The surface this binder covers on a bacterial protein-L-isoaspartate O-methyltransferase is an exposed strand edge with a largely hydrophobic patch on either side. Helices line one patch, while the other spreads across the sheet toward the end of the chain. The binder is a 73-residue miniprotein. All structures and binding effects described here come from computation, not from experiment.

Target sequence: MTGCESSGNSNASDEYTRMRINMIERQIKARGVSDKTVLDAMMKVERHLFVPKELEARAYADYPLPIGEDQTISQPYIVALMTELMGLKGGEKVLEIGTGSGYQAAVLGEICGEVYTIEIVEALAKRSNALLKKLGYKNLRVPSSYRYINPF

Starting binder: MPYHLIVKIRENDDGSWTYDVPLVDEDGGPGPLRITARPDGSVTITASENISREEAEEIAEIVLEAAREIRRQ

Folding the sequences together gives this model.
């Protein structure tokens, strides 16, 4: 009874849920991402929590958003596609290089046995690690030292 | 500029470690780059023809250094 009004509050939380459903249908499934495990993870992770407050209304838009430190949270489709390309069955050990907002790490954390995530930019690392801890991802591991991995 | 990489990690029965890195949306296999690191220190890199040897080696060094950092925990 999705149309049945509840006695509870139908506010911003309900609106974000509708936006997330639309993101999955129109941006992700429509472009051929079909792995149910990935789609379920993308539905569970509340993307708007990983963007700056002033950008929350655009959190589910079909493009990346700035998150500070000259970095972005990736387009939802790209997150879903990269996750699907990993061929995850559940229970895997995964390493992410470049935690960023923490959004990709959270999606992996809904699927995998263990997720290690590394971020060289200290301000981002502190912010994303605190958020991931607050959201209760027990299978995410953030190394105690932040080592820069220079591509040269 | 930092890379953004997602790597599936597997420990093999012989003590070696395999790292699968999906870099390009191409046909075949578990991703465009596979790195196997063995206990004797040898490393094998298998990459699609679309990736130069230099780029594959650069990515492998980044992945292996990150893997060493994880083990220091």
């Amino acid at each position: 009874m999705t149309g049945c009004e509840s006695s509870g509050n139908s506010n911003a939380s309900d609106e974000y849920t509708r936006m997330r459903i639309n993101m999955i249908e129109r941006q992700i499934k429509a472009r051929g991402v079909s792995d149910k495990t990935v789609l379920d993870a993308m539905m569970k992770v509340e993307r708007h929590l990983f963007v700056p407050k002033e950008l929350e209304a655009r959190a589910y838009a079909d493009y990346p958003l700035p998150i500070g430190e000259d970095q972005t949270i990736s387009q939802p489709y790209i997150v879903a596609l990269m996750t699907e390309l990993m061929g995850l069955k559940g229970g895997e050990k995964v390493l992410e290089i470049g935690t960023g907002s923490g959004y990709q790490a959270a999606v992996l954390g809904e699927i995998c046995g263990e997720v290690y995530t590394i971020e060289i930019v200290e301000a981002l690392a502190k912010r994303s690690n605190a958020l991931l801890k607050k959201l209760g991802y027990k299978n995410l591991r953030v190394p105690s030292s932040y080592r820069y991995i220079n591509p040269f | 500029m930092p890379y953004h990489l997602i790597v599936k990690i597997r420990e093999n029965d012989d003590g070696s470690w395999t790292y699968d890195v999906p870099l390009v949306d191409e046909d075949g296999g578990p991703g465009p780059l596979r790195i196997t690191a063995r206990p004797d220190g040898s490393v094998t890199i298998t990459a699609s023809e679309n990736i130069s040897r230099e780029e594959a080696e650069e990515i492998a060094e980044i992945v292996l250094e990150a893997a060493r950092e994880i083990r220091r925990q």

The binder's first strand pairs with the target's edge, with Leu5, Val7 and Ile9 making backbone hydrogen bonds to target Ile97, Leu95 and Lys93, respectively. Its second strand rests against target Leu85 and Met86, and its helix lies over Leu95, Ile97 and Tyr116.

Each mutant is built on the template, the best design so far, and compared with it. Substituted residues always belong to the binder, and the residues they touch belong to the target.

The first mutant has asparagine in place of Leu5, valine in place of Ala66 and asparagine in place of Glu69. Leu5 packs against Ile97, Ala66 against Leu95 and Ile97, and Glu69 grazes Pro143 and Ser145. This is a far poorer predicted binder. Asn5 keeps the backbone bond but loses the packing, Val66 trades Ile97 for Ile118, Pro143 and Tyr146, and Asn69 rests on Ser145. Binder Ile70 also leaves Leu95, so the branched valine may be displacing the helix.

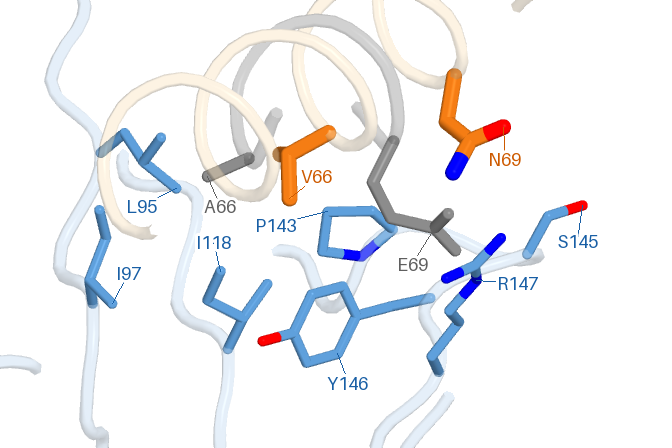
Valine at 66 and asparagine at 69 near target Leu95, Ile118 and Ser145, with old side chains gray, new ones orange and target residues blue. In every panel, a dashed line is a polar contact in that particular model; the text counts only contacts that most of the models share.

Next, serine takes the place of Ala66, and tyrosine that of Arg72, which has no lasting contact. Predicted binding is about the same, so the template stays. Ser66 holds Ile97 but not Leu95, and Tyr72 finds no partner. Serine is probably small enough to fit where alanine does.

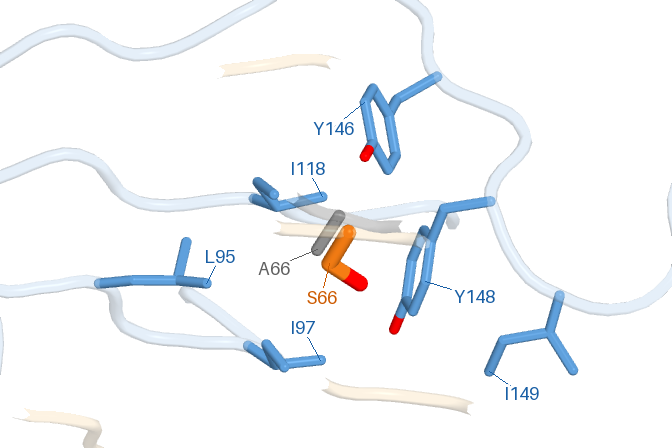
Serine at 66 with target Leu95 and Ile97.

On the pairing strand, a mutant carries leucine in place of both Ile6 and Lys8. Ile6 sits among Met82, Met86, Gln104 and Leu108, while Lys8 hydrogen-bonds to the Met86 backbone. The result is a better predicted binder and becomes the template. Leu6 exchanges Leu108 for Glu96, and Leu8 gives up the hydrogen bond to lie against Glu92. Leucine branches farther from the backbone than isoleucine and may fit the pocket better, though either substitution could be responsible.

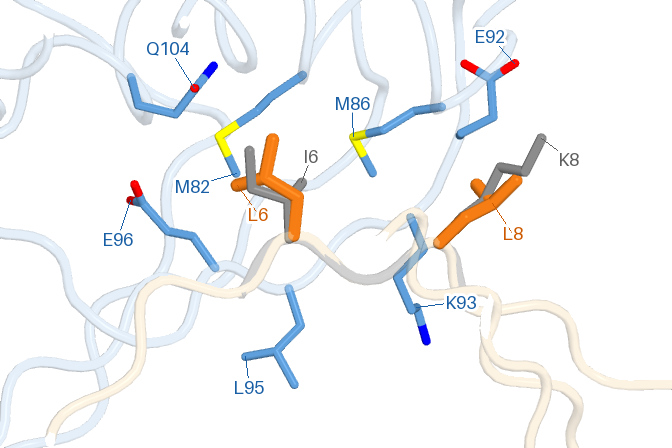
Leucines at 6 and 8 with target Met82, Met86, Glu92 and Glu96.

Aspartate in place of Glu26, lysine in place of Ile70 and glutamine in place of Arg72 come together. Only Ile70 is well engaged, on Leu95 and Tyr116; Glu26 just brushes Ile78. The mutant is a much poorer predicted binder. Lys70 keeps Tyr116 but loses Leu95 and brings its positive charge close to Lys93, a likely source of repulsion. Asp26 and Gln72 make no stable contact.

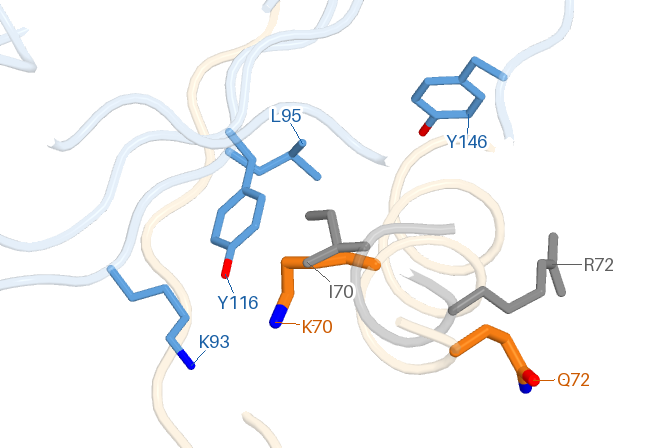
Lysine at 70 and glutamine at 72 with target Lys93, Leu95 and Tyr116.

Another mutant puts isoleucine in place of Arg10, which has no regular partner, and valine in place of Ile62, which packs against Ile97. It is neither a better nor a poorer predicted binder. Ile10 stays unengaged and Val62 still reaches Ile97, so one carbon fewer seems tolerable there.

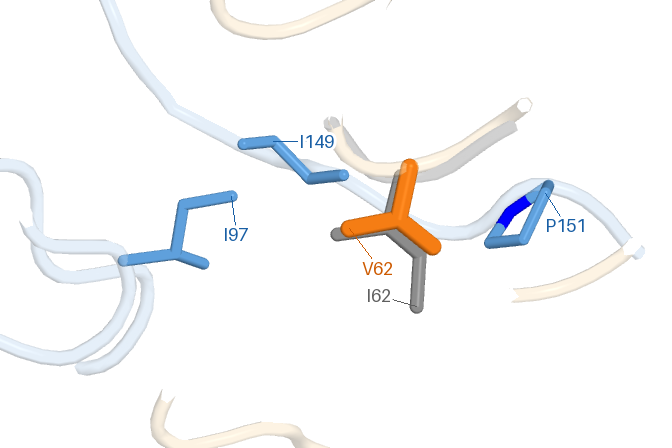
Valine at 62 with target Ile97, Ile149 and Pro151.

Tyrosine in place of Leu8 is combined with alanine in place of both Val24 and Glu58. Leu8 lies on Glu92, Val24 covers Leu81, Met82 and Leu85, and Glu58 skims Phe152. A far poorer predicted binder results. Tyr8 adds packing on Met86 and Leu88 and a hydrogen bond to the Met86 backbone, but neither alanine holds the target. Uncovering the hydrophobic patch beneath position 24 plausibly outweighs the tyrosine's gains.

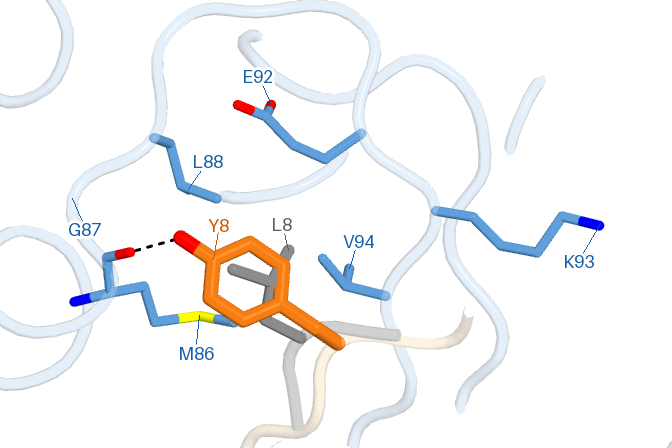
Tyrosine at 8 with target Met86, Leu88 and Glu92.

Glutamate then stands in place of Leu5, on Ile97, and lysine in place of Glu65, which has no steady partner in this template. The pair gives a poorer predicted binder. Lys65 reaches Ile149, but Glu5 keeps only its backbone bond, and binder Ile9, Pro22 and Ala66 each lose a hydrophobic contact. A carboxylate is probably ill suited to covering Ile97.

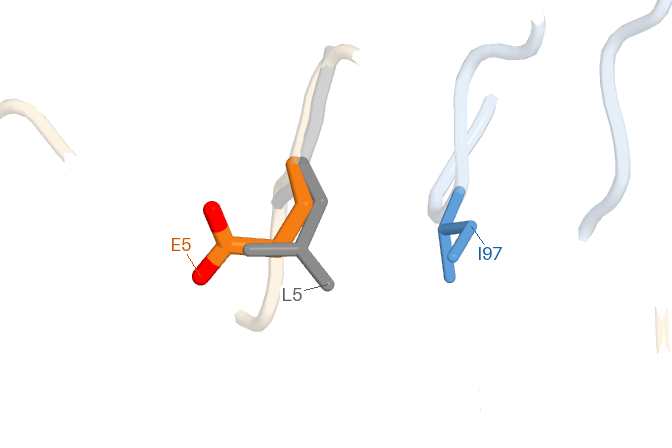
Glutamate at 5 beside target Ile97.

With tryptophan in place of Leu5 and tyrosine in place of Glu69, the substitutions fall on the Ile97 contact and a faint touch on Pro143. The prediction is essentially unchanged. Trp5 preserves both backbone bond and packing, while Tyr69 packs on Pro143 and hydrogen-bonds to the Ser144 backbone. Binder Ile9 and Ile62 lose contact with Leu95 and Ile97, respectively, perhaps cancelling those gains.

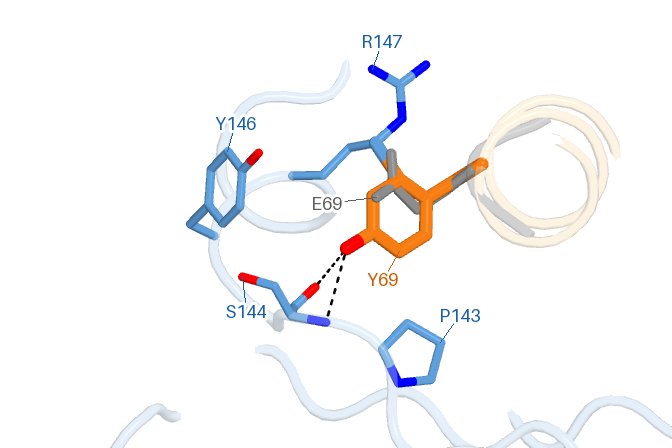
Tyrosine at 69 with target Pro143 and Ser144.

A further mutant has alanine in place of Pro2, arginine in place of His4 and phenylalanine in place of Ile9. Pro2 is unengaged, His4 hydrogen-bonds to Glu96 while also touching Met82, Gly98 and Gln104, and Ile9 packs on Lys93 and Leu95. It is a poorer predicted binder. Arg4 abandons histidine's packing and bonds instead to target Gln71 and the Gly98 backbone, while Phe9 adds Val94 and Tyr116. Losing the fit around Glu96 is a plausible cause.

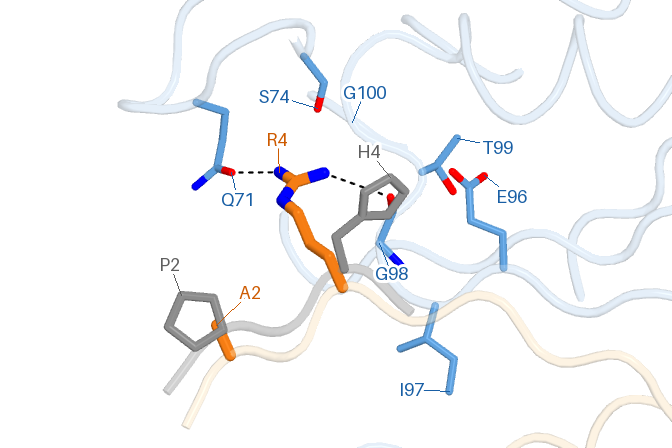
Arginine at 4 and alanine at 2 with target Gln71, Glu96 and Gly98.

Serine in place of Met1 and alanine in place of Glu69 remove a side chain with no steady contact and one that grazes Pro143. This mutant is a comparable predicted binder. Ser1 only brushes Ile120, and Ala69 Tyr148, suggesting that neither original side chain contributes much.

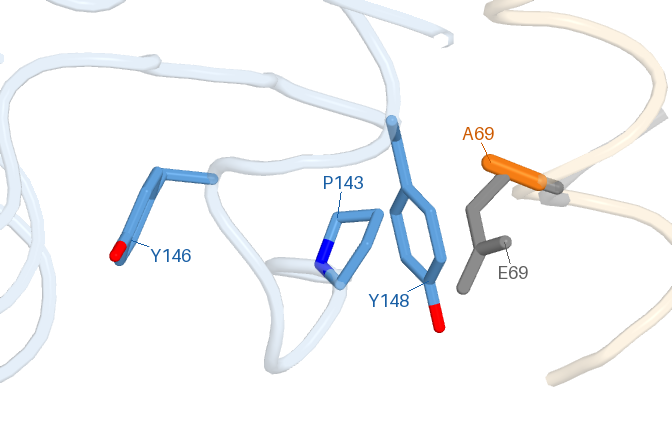
Alanine at 69 with target Pro143 and Tyr148.

Leucine goes in place of both Tyr3, which lightly touches Ile97 and Gly98, and Ile62, which rests on Ile97. Predicted binding holds level. Both leucines reproduce the old contacts, so position 62 appears to accept several aliphatic shapes.

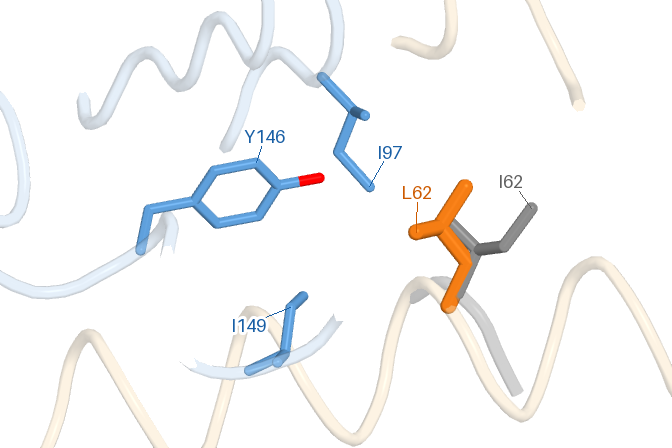
Leucine at 62 with target Ile97 and Ile149.

Glutamine in place of Leu5, over Ile97, is paired with proline in place of Glu26, at the fringe of Ile78. The outcome is a poorer predicted binder. Gln5 retains leucine's contacts and Pro26 packs on Ile78, although binder Val24 slips off Leu81. The contacts explain little, but a polar amide may be a worse cover for Ile97.

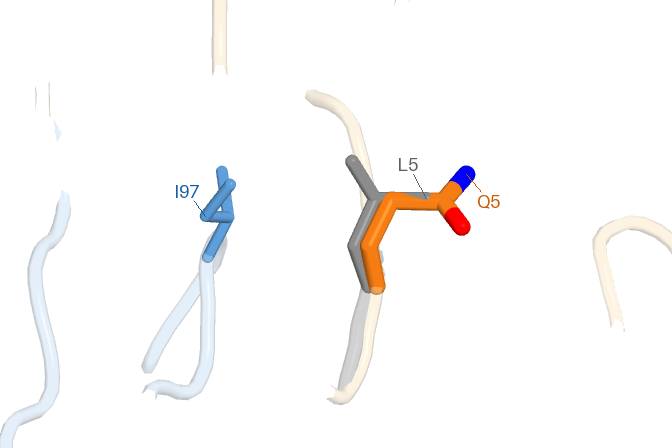
Glutamine at 5 beside target Ile97.

Tryptophan is tried in place of both Ile9, which pairs with Lys93, and Ile70, which lies on Tyr116; the two share Leu95. This makes a much poorer predicted binder. Trp70 spreads over Val94, Leu95, Glu114 and Tyr116, but Trp9 loses its backbone bond and scarcely meets the target. Two bulky rings in one region likely pry open the end of the strand pairing.

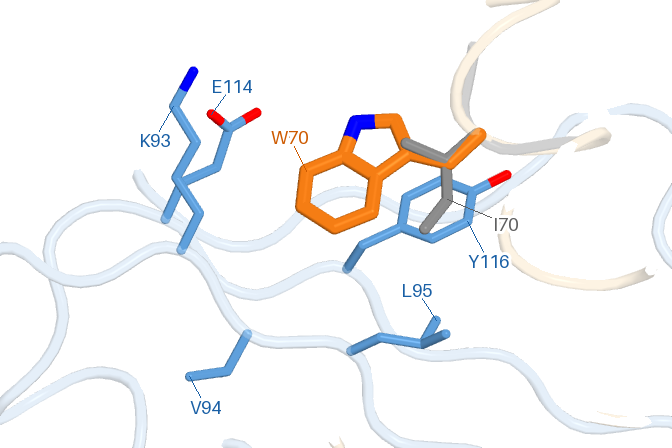
Tryptophan at 70 with target Val94, Leu95, Glu114 and Tyr116.

Lysine in place of Leu5 and asparagine in place of Ala66 alter two residues that touch Ile97, with Ala66 also on Leu95. The mutant is a far poorer predicted binder. Lys5 keeps leucine's contacts, whereas Asn66 loses both of alanine's and meets Ile118. Together with the valine and serine mutants, this suggests little room at 66, though the charge at 5 may also cost.

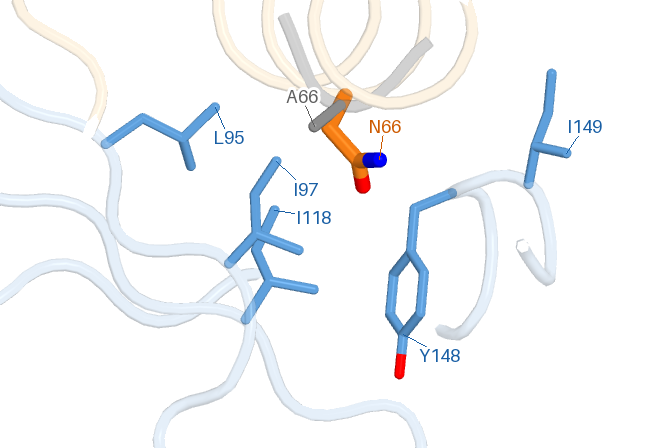
Asparagine at 66 with target Leu95, Ile97 and Ile118.

Phenylalanine in place of His4, the hydrogen-bond partner of Glu96, comes with serine in place of Ile70, on Leu95 and Tyr116. Together they yield a poorer predicted binder. Phe4 keeps all of histidine's packing but cannot form its hydrogen bond, and Ser70 touches only Tyr116. Either loss could account for the drop.

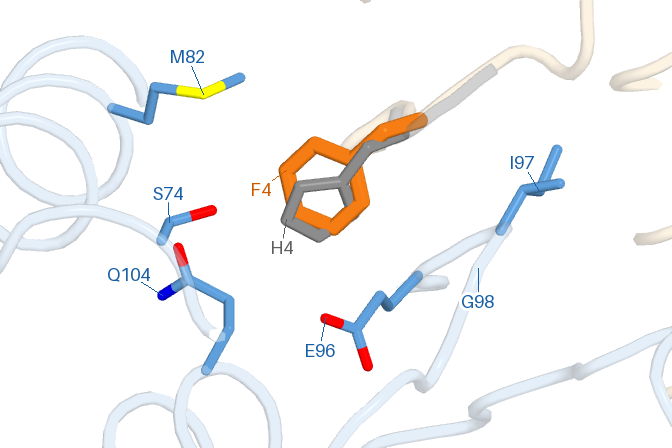
Phenylalanine at 4 with target Met82, Glu96, Gly98 and Gln104.

Another combination has isoleucine in place of Pro30, valine in place of Ala67 and isoleucine in place of Glu69. Pro30 has no lasting contact, Ala67 skims Leu95 and Glu69 skims Pro143. It is a better predicted binder and takes over as the template. Ile30 and Val67 engage no more than their predecessors, but Ile69 packs against Tyr148 and Ile149, and binder Ile70 gains Ile118 even as Ile9 loses Leu95. Hydrophobic packing at 69, on partners that asparagine, tyrosine and alanine do not properly reach, is a likely explanation, though it is not isolated.

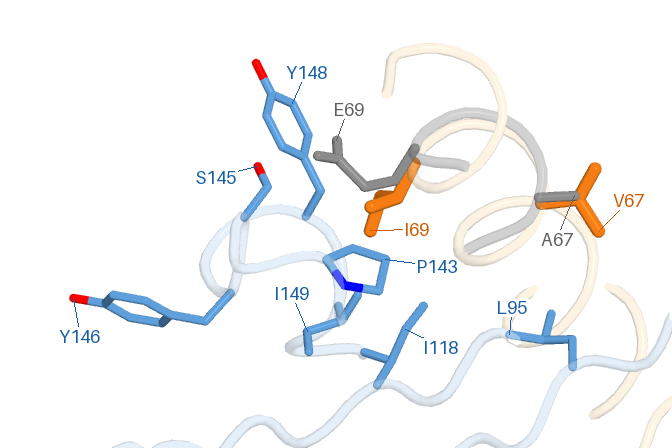
Isoleucine at 69 and valine at 67 with target Leu95, Tyr148 and Ile149.

Phenylalanine in place of Leu23 and isoleucine in place of Arg71 change two residues without steady target contacts. This is a poorer predicted binder. Ile71 gains Tyr116 and Phe23 stays unengaged, while binder His4 loses Met82 and Val24 loses Leu81. The effect may be indirect, through a shift in the binder's own packing.

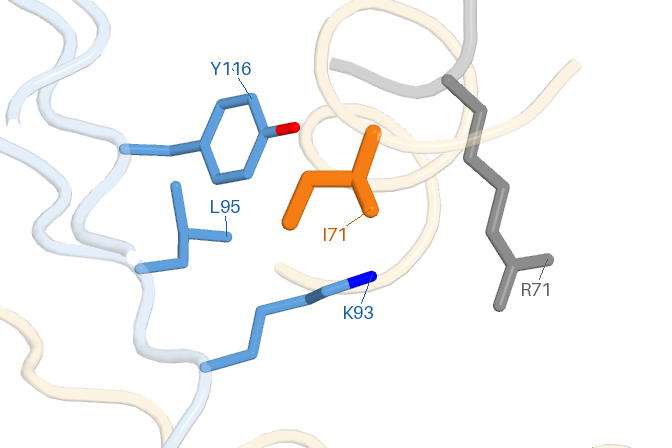
Isoleucine at 71 with target Lys93, Leu95 and Tyr116.

Glutamate in place of Ile9 is joined by asparagine in place of Pro22 and valine in place of Glu65. Ile9 pairs with and packs on Lys93, Pro22 covers Leu85 and Met86, and Glu65 grazes Tyr148. A poorer predicted binder emerges. Glu9 forms a salt bridge with Lys93 but loses the backbone bond, Asn22 moves to Met82, and Val65 has no partner. An exposed ion pair probably cannot repay the lost strand pairing and hydrophobic cover.

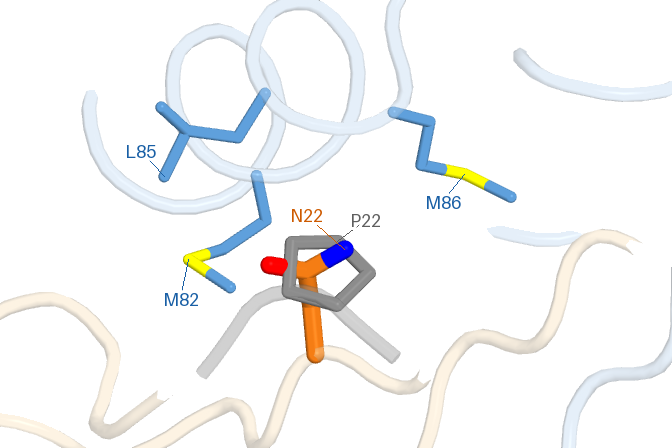
Asparagine at 22 with target Met82, Leu85 and Met86.

The best design overall therefore carries Leu6, Leu8, Ile30, Val67 and Ile69. It is a far better predicted binder than the starting design, and its interface is modelled with confidence.

Final binder: MPYHLLVLIRENDDGSWTYDVPLVDEDGGIGPLRITARPDGSVTITASENISREEAEEIAEIVLEAVRIIRRQ

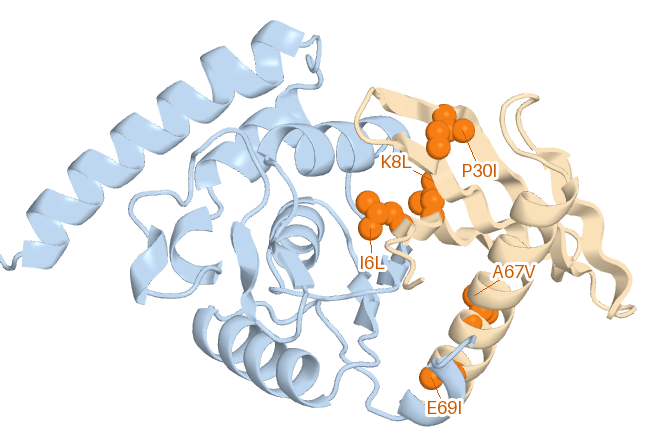
The final complex, with the target pale blue, the binder pale orange and side chains that differ from the start as orange spheres.

Because every mutant combines substitutions, the preferences at single positions remain inferences. The predictions favor unbroken backbone pairing from binder positions 5, 7 and 9 to target Ile97, Leu95 and Lys93, with hydrophobic side chains at all three and moderate size at 9. They favor histidine at 4, bonded to target Glu96, leucines at 6 and 8, and Pro22 and Val24 covering the target's helical patch from Leu81 to Met86.

Along the binder's helix, they favor an aliphatic residue at 62 and a small one at 66, both over target Ile97, with isoleucine at 69 against Tyr148 and Ile149 and at 70 against Leu95, Tyr116 and Ile118. They argue against polar residues at 5, anything larger than serine at 66, a positive charge near target Lys93, paired bulky rings at 9 and 70, and new contacts gained at the expense of strand pairing or hydrophobic cover.